# Designing a minibinder for a 3D domain-containing protein

The target is a 3D domain-containing protein from *Sulfuriroseicoccus oceanibius*, or possibly one domain of it.

Target sequence: MPQYCDQTKEMKVRTTAYHAKEWDHKKYKTKSAAGTELKYGEVRSAAADWSRYPLGTKFKIDGLPFTYVVDDYGSALVGTNTIDLYKMSAKEMRWWGVRKVDIKILEWGDYEKSEEILKGRRKYRHCRQMHDALKKRLSSAADLPTDA

Starting binder, a helical chain of 65 residues: QFNFAEHDGDIRRAYLRVMELIEAGADTASYEQLVAAYRRFEASRTEKDYEELVSLMARIEAALQ

Backbone model:
Amino acid sequence: MPQYCDQTKEMKVRTTAYHAKEWDHKKYKTKSAAGTELKYGEVRSAAADWSRYPLGTKFKIDGLPFTYVVDDYGSALVGTNTIDLYKMSAKEMRWWGVRKVDIKILEWGDYEKSEEILKGRRKYRHCRQMHDALKKRLSSAADLPTDA
Amino acid sequence: QFNFAEHDGDIRRAYLRVMELIEAGADTASYEQLVAAYRRFEASRTEKDYEELVSLMARIEAALQ
Repeated sequence: MPQYCDQTKEMKVRTTAYHAKEWDHKKYKTKSAAGTELKYGEVRSAAADWSRYPLGTKFKIDGLPFTYVVDDYGSALVGTNTIDLYKMSAKEMRWWGVRKVDIKILEWGDYEKSEEILKGRRKYRHCRQMHDALKKRLSSAADLPTDA
Repeated sequence: QFNFAEHDGDIRRAYLRVMELIEAGADTASYEQLVAAYRRFEASRTEKDYEELVSLMARIEAALQ
């Protein structure tokens, strides 16, 4: 396991919420940035800076029964530790609001897959920023835990 | 002694369903009560806290259906 996967698994995190907004009936997001369906059951989608929470990172929010998976991103999240929780409605989004919550990382995501996807999307500034940050992180950690 | 291992699946399924009802109803009072009861049970793992959690879930479910 790369050493960047050996991080503290419990932390307090600022969370926000989002949903697929429909301003004109024609723009209704149902797909994550990973190209998968947005999830709102026992497993729930979340958006984050993939340089900090790579694609596939699974976590629990203390006190909630759901397993969250990072499968999305957004430009406002880049450079922050904020995690944005997908909600099915504006009502549920507004009810959640902004909350600092304790989370437990169940599984860190796939840094290499995140890098590959972001590499192909560098024309978008937020993707370029995440890609640069992720490459720097991978470069800094690359060989230390695997030399054994 | 009380064997919670056989009940964990049932607790999880009930907690999931009741929390979905709370979210759909934006029921802050039930949310706070339920999270507190769940945390108490998870910390103590006592029969008393188990029974309080199950009873609370049943009451919230009945009220929000």

The target's site includes a hydrophobic loop patch (Leu64, Pro65, Phe66), a helix bearing Lys91 and Trp95, and charged residues such as Glu42, Arg44, Asp62 and Lys87. All structures and outcomes here are computed predictions, with nothing measured in a lab. Each mutant is compared with the parent, the best design up to that point.

## Helix 1 and the hydrophobic patch

The binder's Tyr15 and Met19 rest on the target's Leu64 and Pro65; Tyr15 also hydrogen-bonds to Gly63's backbone, and Met19 reaches Phe66. What happens with threonine in place of Tyr15 and leucine in place of Met19?

Result: The mutant ranks far lower, with no reliable pose. Shorter, branched side chains may cover the patch poorly.

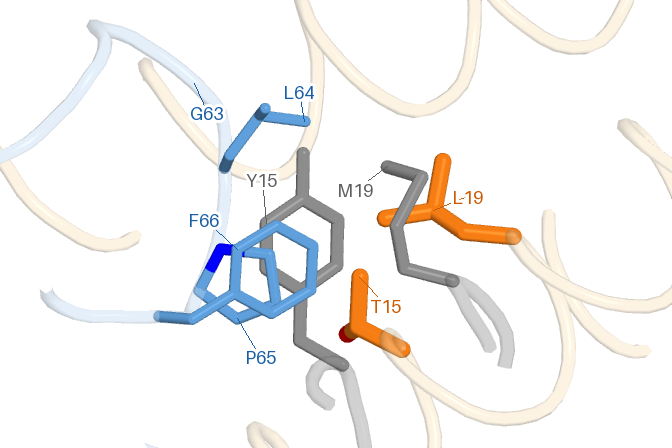
Thr15 and Leu19 by target Gly63 to Phe66, with old side chains gray, new ones orange and target residues blue. Only one of the repeated predictions is pictured each time, with dashes for its possible hydrogen bonds; the text follows the consensus of the predictions, so the two can differ.

The binder's Glu23 forms salt bridges with the target's Arg44 and Lys87 and a hydrogen bond with Tyr40, while Thr28 hydrogen-bonds to Trp95. How do phenylalanine in place of Glu23 and isoleucine in place of Thr28 fare?

Result: They are predicted to diminish binding sharply. No convincing complex emerges, plausibly because neither can make those polar bonds.

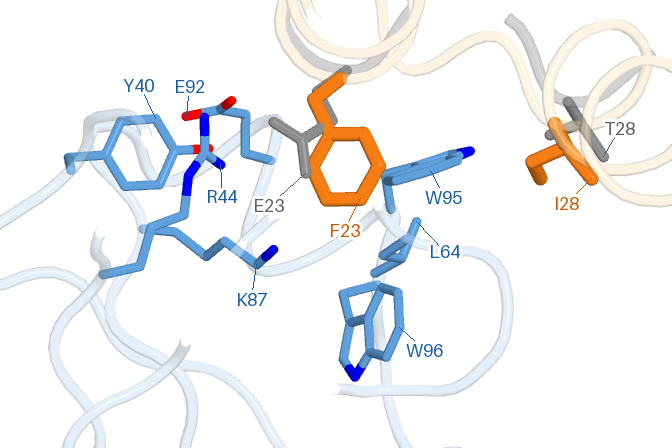
Phe23 and Ile28 with target Arg44, Lys87 and Trp95.

Binder Glu20 only grazes the target's Gly41, Arg44 and Phe66. What does arginine in place of Glu20 do?

Result: It is predicted to boost binding, and this mutant becomes the parent. Arg20 lies against Gly41, and binder Glu23 is no longer close to the target's like-charged Glu92. These gains may outweigh Arg20's own proximity to positive Arg44.

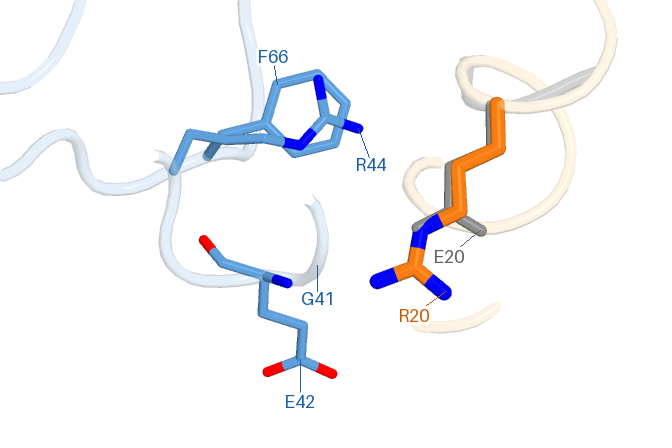
Arg20 with target Gly41, Glu42 and Arg44.

With binder Met19 on the hydrophobic patch and Arg20 on target Gly41, what follows from arginine in place of Met19 and tyrosine in place of Arg20?

Result: By the model, the mutant is much less likely to bind, and its placement is uncertain. Burying a charge in the patch could be costly, though neither mutation is tested alone.

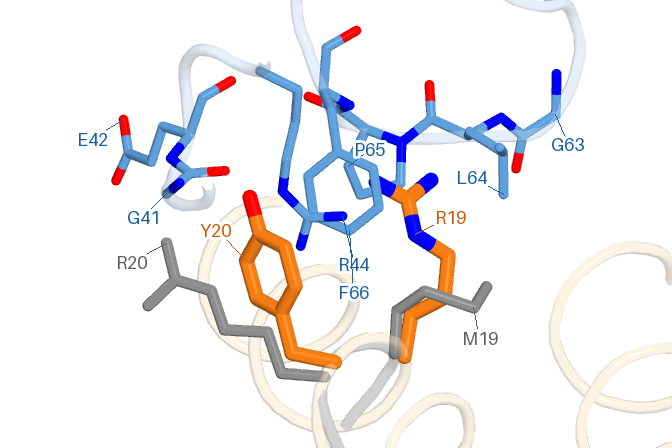
Arg19 and Tyr20, overlaid on the parent's pose, with target Gly41 and Leu64 to Phe66.

Binder Tyr15 now contacts the target's Pro65 and Gly63 backbone. What about arginine in place of Tyr15?

Result: This one mutation is expected to hurt badly, leaving no dependable pose. A flat ring probably suits the proline better than a flexible, charged chain.

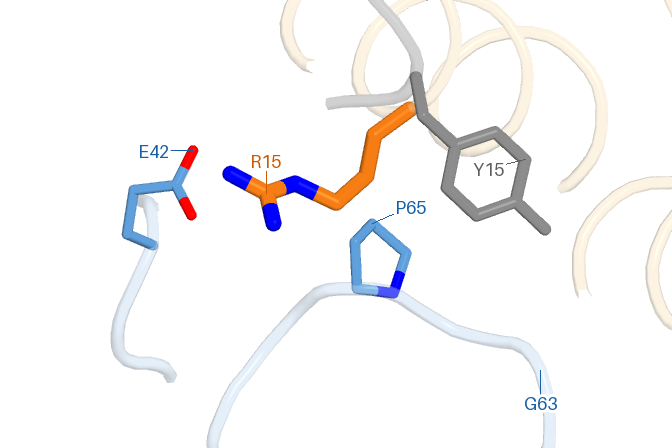
Arg15 with target Gly63 and Pro65.

Binder Arg20 touches target Gly41, near Arg44. How does tryptophan in place of Arg20 compare?

Result: It ranks lower. Trp20 meets both Tyr40 and Gly41 and removes the like-charge pairing, so the contacts do not explain the drop.

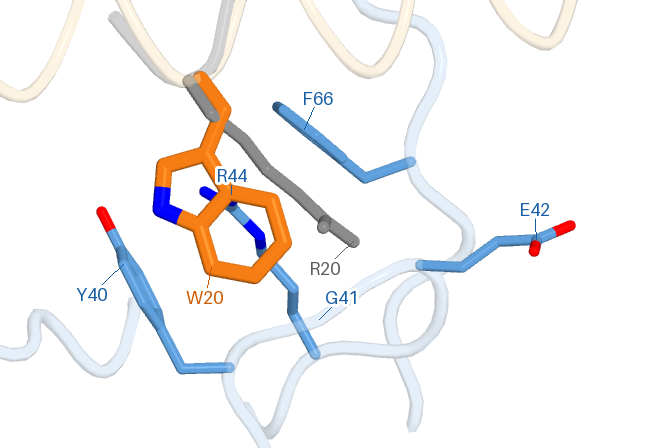
Trp20 with target Tyr40, Gly41 and Arg44.

## Aromatic contacts and the edges of the site

The binder's Tyr15 meets target Gly63 and Pro65, and Tyr31, on helix 2, lies against Leu64 and Trp95. What comes of histidine in place of Tyr15 and phenylalanine in place of Tyr31?

Result: The pair is expected to help and is carried forward. His15 keeps both contacts and adds Leu64, Phe31 keeps its partners, and binder Arg39 gains packing against target Asp62. Both positions retain a ring, perhaps a better-fitting one, but the credit cannot be divided.

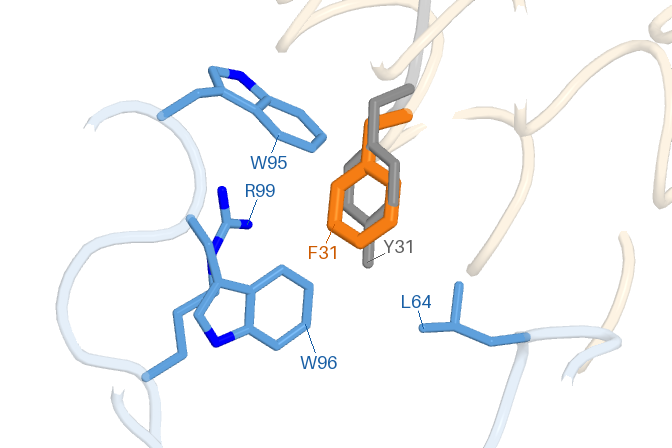
Phe31 with target Leu64, Trp95 and Trp96.

Binder Arg12 forms a salt bridge with target Glu42, whereas Glu47, on helix 3, has no lasting target contact. What is the effect of histidine in place of Arg12 and leucine in place of Glu47?

Result: The mutant ranks far lower and cannot be placed reliably. Either the loss of the salt bridge or an effect on the binder's fold could be responsible.

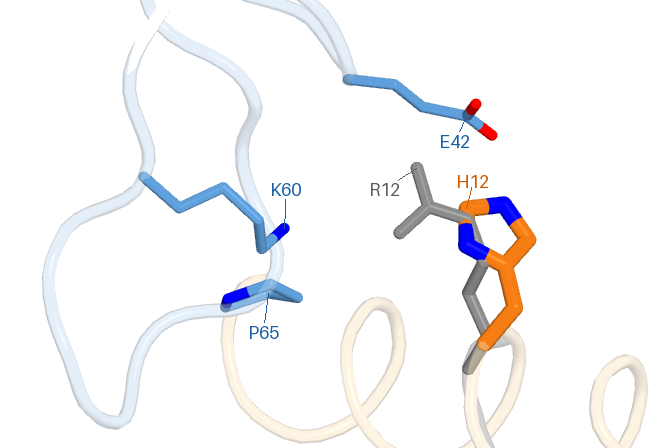
His12, overlaid on the parent's pose, with target Glu42, Lys60 and Pro65.

Binder Ala24 makes a backbone hydrogen bond to target Lys91, and Ala26, in the following loop, nestles against Trp95 with a backbone hydrogen bond too. How do phenylalanine in place of Ala24 and isoleucine in place of Ala26 fare?

Result: Predicted binding diminishes greatly, with no clear pose. The added bulk may crowd this close approach.

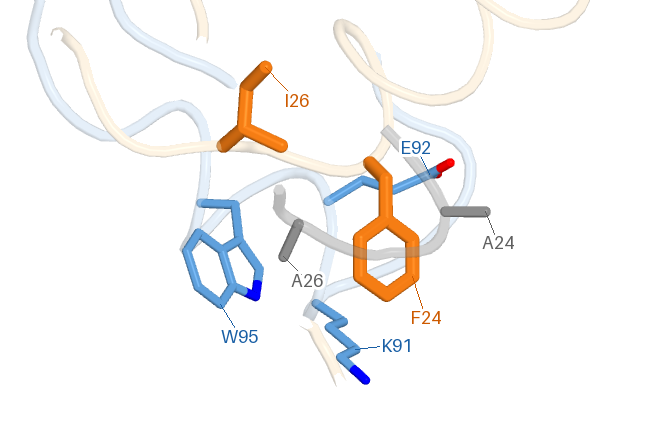
Phe24 and Ile26 with target Lys91, Glu92 and Trp95.

The parent still pairs Arg12 with target Glu42, and Ala24's backbone with target Lys91. What about histidine in place of Arg12 together with arginine in place of Ala24?

Result: This mutant is more likely to bind, by the model, and takes over as parent. His12 hydrogen-bonds to Glu42 and touches Pro65, while Arg24 preserves the backbone bond. The salt bridge thus seems dispensable, casting suspicion on Leu47 in the earlier pairing.

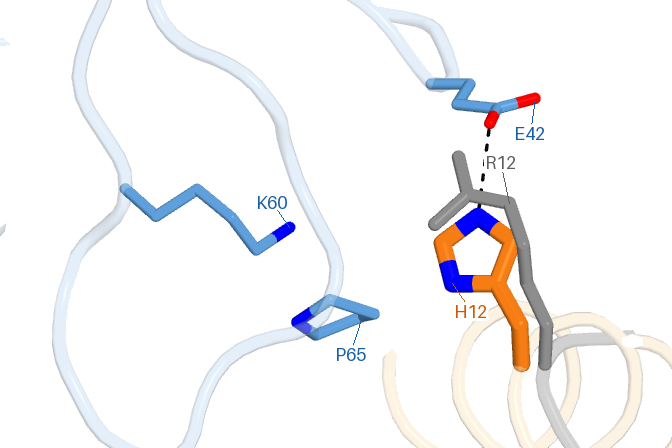
His12 with target Glu42, Lys60 and Pro65.

On helix 2, binder Thr28 hydrogen-bonds to target Trp95, and Ser30 has no regular partner. What happens with glutamate in place of Thr28 and alanine in place of Ser30?

Result: The mutations are expected to hurt considerably. The binder docks differently, with Glu28 in a salt bridge to target Lys91 and Ala30 still unengaged. The new bridge apparently cannot make up for the original fit.

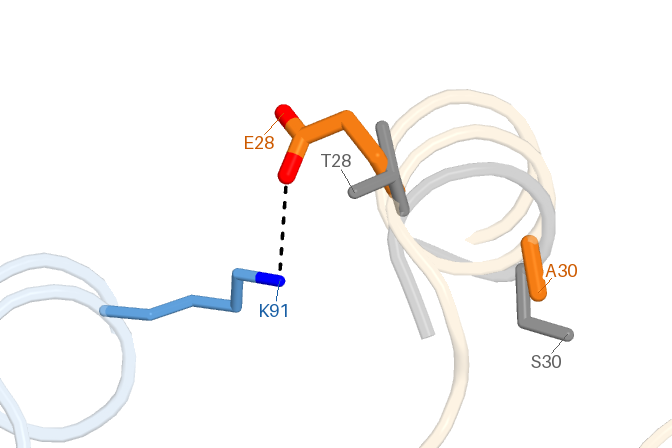
Glu28 and Ala30 with target Lys91, the two binders superimposed.

## Around the end of helix 1

Binder Arg20 sits near target Arg44, and Arg24's backbone bonds to target Lys91. What does glutamine in place of both Arg20 and Arg24 do?

Result: The mutant ranks much lower, without a trustworthy pose. The contacts offer little explanation, though the lost positive charge might matter near the target's Glu42 and Glu92.

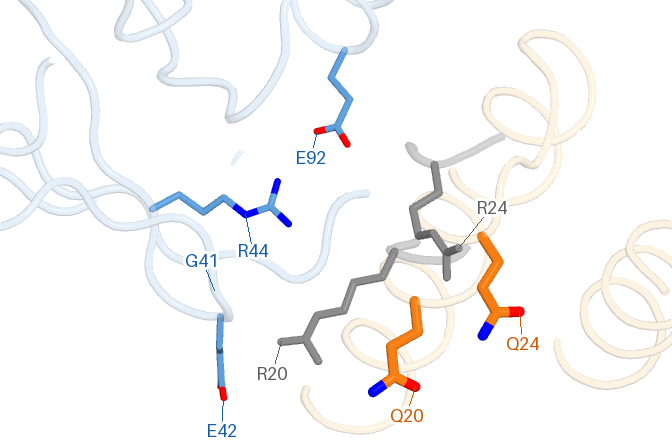
Gln20 and Gln24, overlaid on the parent's pose, with target Glu42, Arg44 and Glu92.

Binder Met19 spans the target's Leu64, Pro65 and Phe66, and Arg24 meets Lys91. How do isoleucine in place of Met19 and tyrosine in place of Arg24 compare?

Result: They are predicted to diminish binding steeply, and the pose is unresolved. Methionine's flexible, nonpolar chain may fit best, although every replacement has come with a second mutation.

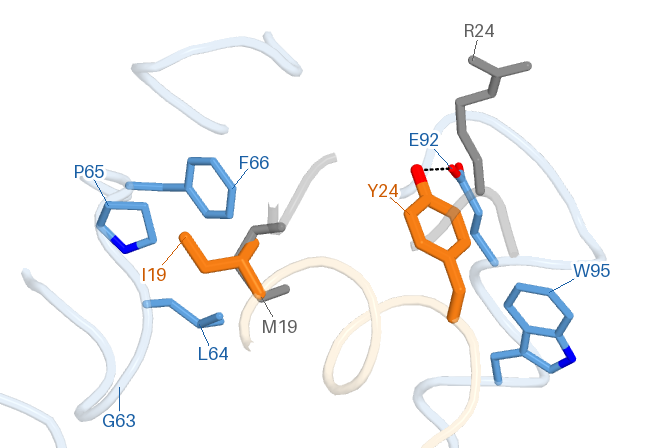
Ile19 and Tyr24 with target Leu64 to Phe66, Glu92 and Trp95.

Binder Phe31 now touches the target's Leu64, Trp95 and Trp96. What follows from leucine in place of Phe31, with aspartate in place of Arg24, the backbone partner of target Lys91?

Result: The model makes this mutant far less likely to bind and finds no firm pose. Leucine may underfill the space by the tryptophans, or aspartate may repel target Glu92.

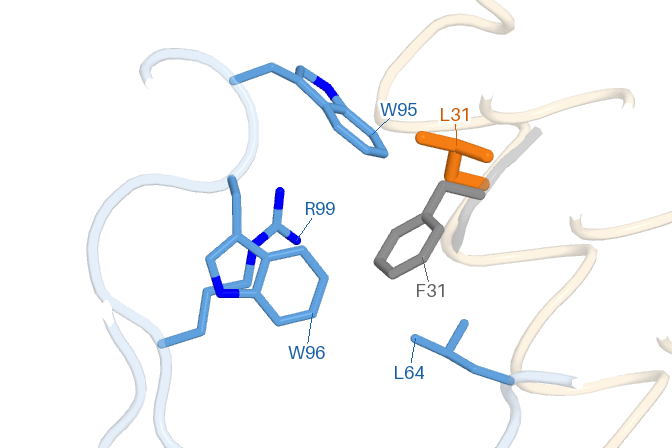
Leu31, overlaid on the parent's pose, with target Leu64, Trp95 and Trp96.

Binder Glu23 bridges the target's Arg44 and Lys87 and touches Phe66, while Arg24 bonds to Lys91. What about methionine in place of Glu23 and lysine in place of Arg24?

Result: A large drop in ranking follows, with no credible pose. Lysine preserves the positive charge, so the missing salt bridges are the likelier cause.

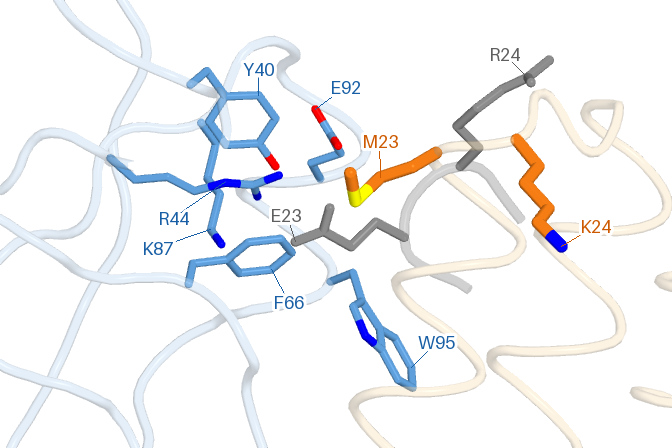
Met23 and Lys24 with target Arg44, Lys87 and Glu92.

Binder Glu23 pairs with target Arg44 and Lys87, and Arg39, on helix 2, with target Asp62. What comes of aspartate in place of Glu23 and proline in place of Arg39?

Result: These are expected to hurt severely, and no pose is well supported. Aspartate may be too short, while proline removes a salt bridge and could disrupt the helix.

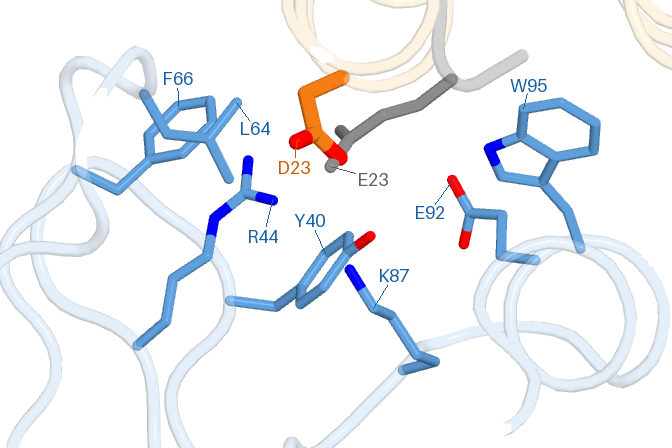
Asp23 with target Arg44, Phe66 and Lys87.

## Helix 2 and its approach

Binder Thr28 still hydrogen-bonds to target Trp95. What does glutamate in place of Thr28 do by itself?

Result: It ranks far lower. Glu28 again pairs with target Lys91 in a different pose, so this mutation is enough to explain the earlier drop alongside Ala30.

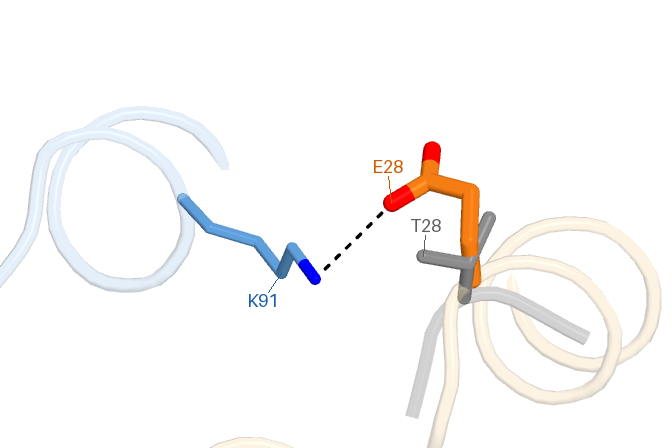
Glu28 with target Lys91, the two binders superimposed.

Binder Ala26 rests on target Trp95, and Tyr38 on target Gly63. How do valine in place of Ala26 and histidine in place of Tyr38 fare?

Result: Binding is predicted to diminish markedly. The pose shifts, and neither new residue holds a contact. Binder Glu23 loses target Phe66, and Arg24 loses Lys91. Like isoleucine, valine may be too bulky at position 26.

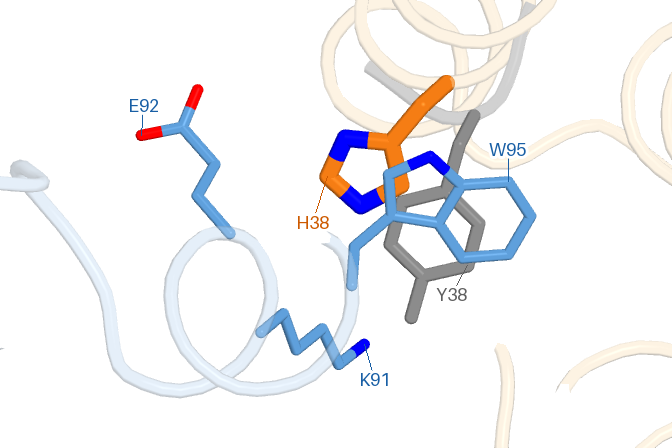
His38, with the two binders superimposed and target Lys91, Glu92 and Trp95 drawn.

Binder Gly25, ending helix 1, has no consistent target contact, and Tyr38 touches target Gly63. What happens with histidine in place of Gly25 and threonine in place of Tyr38?

Result: The mutant ranks higher and becomes the parent. Thr38 keeps the Gly63 contact and His25 gains none, while binder His15 loses its contacts with target Gly63 and Leu64. The contacts leave this improvement unexplained.

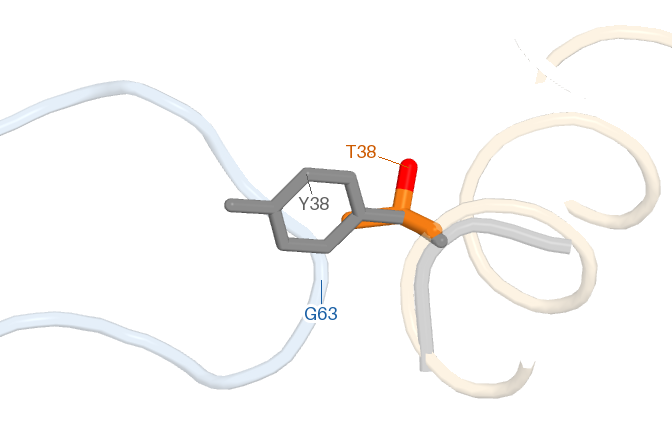
Thr38 with target Gly63.

## What the target wants from a binder

The best design carries His12, His15, Arg20, Arg24, His25, Phe31 and Thr38. It ranks far higher than the start, with a confidently predicted interface.

Final sequence: QFNFAEHDGDIHRAHLRVMRLIERHADTASFEQLVAATRRFEASRTEKDYEELVSLMARIEAALQ

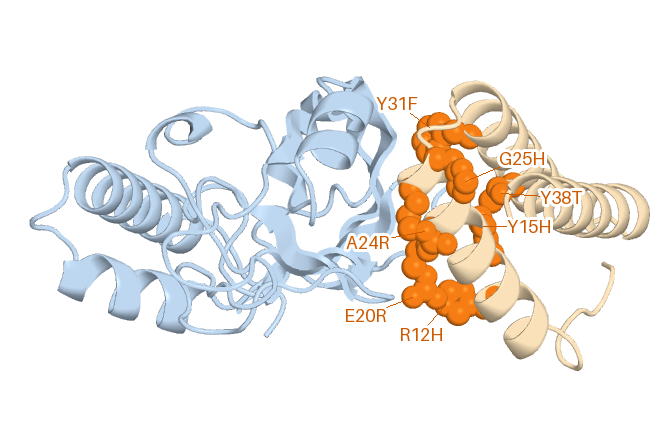
The final complex, with the target pale blue, the binder pale orange and side chains that differ from the start as orange spheres.

The predictions favor covering the target's hydrophobic loop with binder Leu16, Met19 and a ring at position 15. Against target Trp95, they favor Ile22, a small Ala26, a hydrogen-bonding Thr28 and an aromatic residue at 31.

Around this core, the favored binder has Glu23 reaching target Arg44 and Lys87, Arg39 pairing with Asp62, a hydrogen-bond donor at 12 for Glu42, and the backbone of residue 24 meeting Lys91. Arginine ranks best at position 20, despite the neighboring positive charge.

The clearest things to avoid, by the model, are arginine at 15, glutamate at 28 and, less severely, tryptophan at 20. Replacing Met19 or Glu23, enlarging Ala26 and removing the ring at 31 also look unfavorable, though that evidence comes only from paired mutations.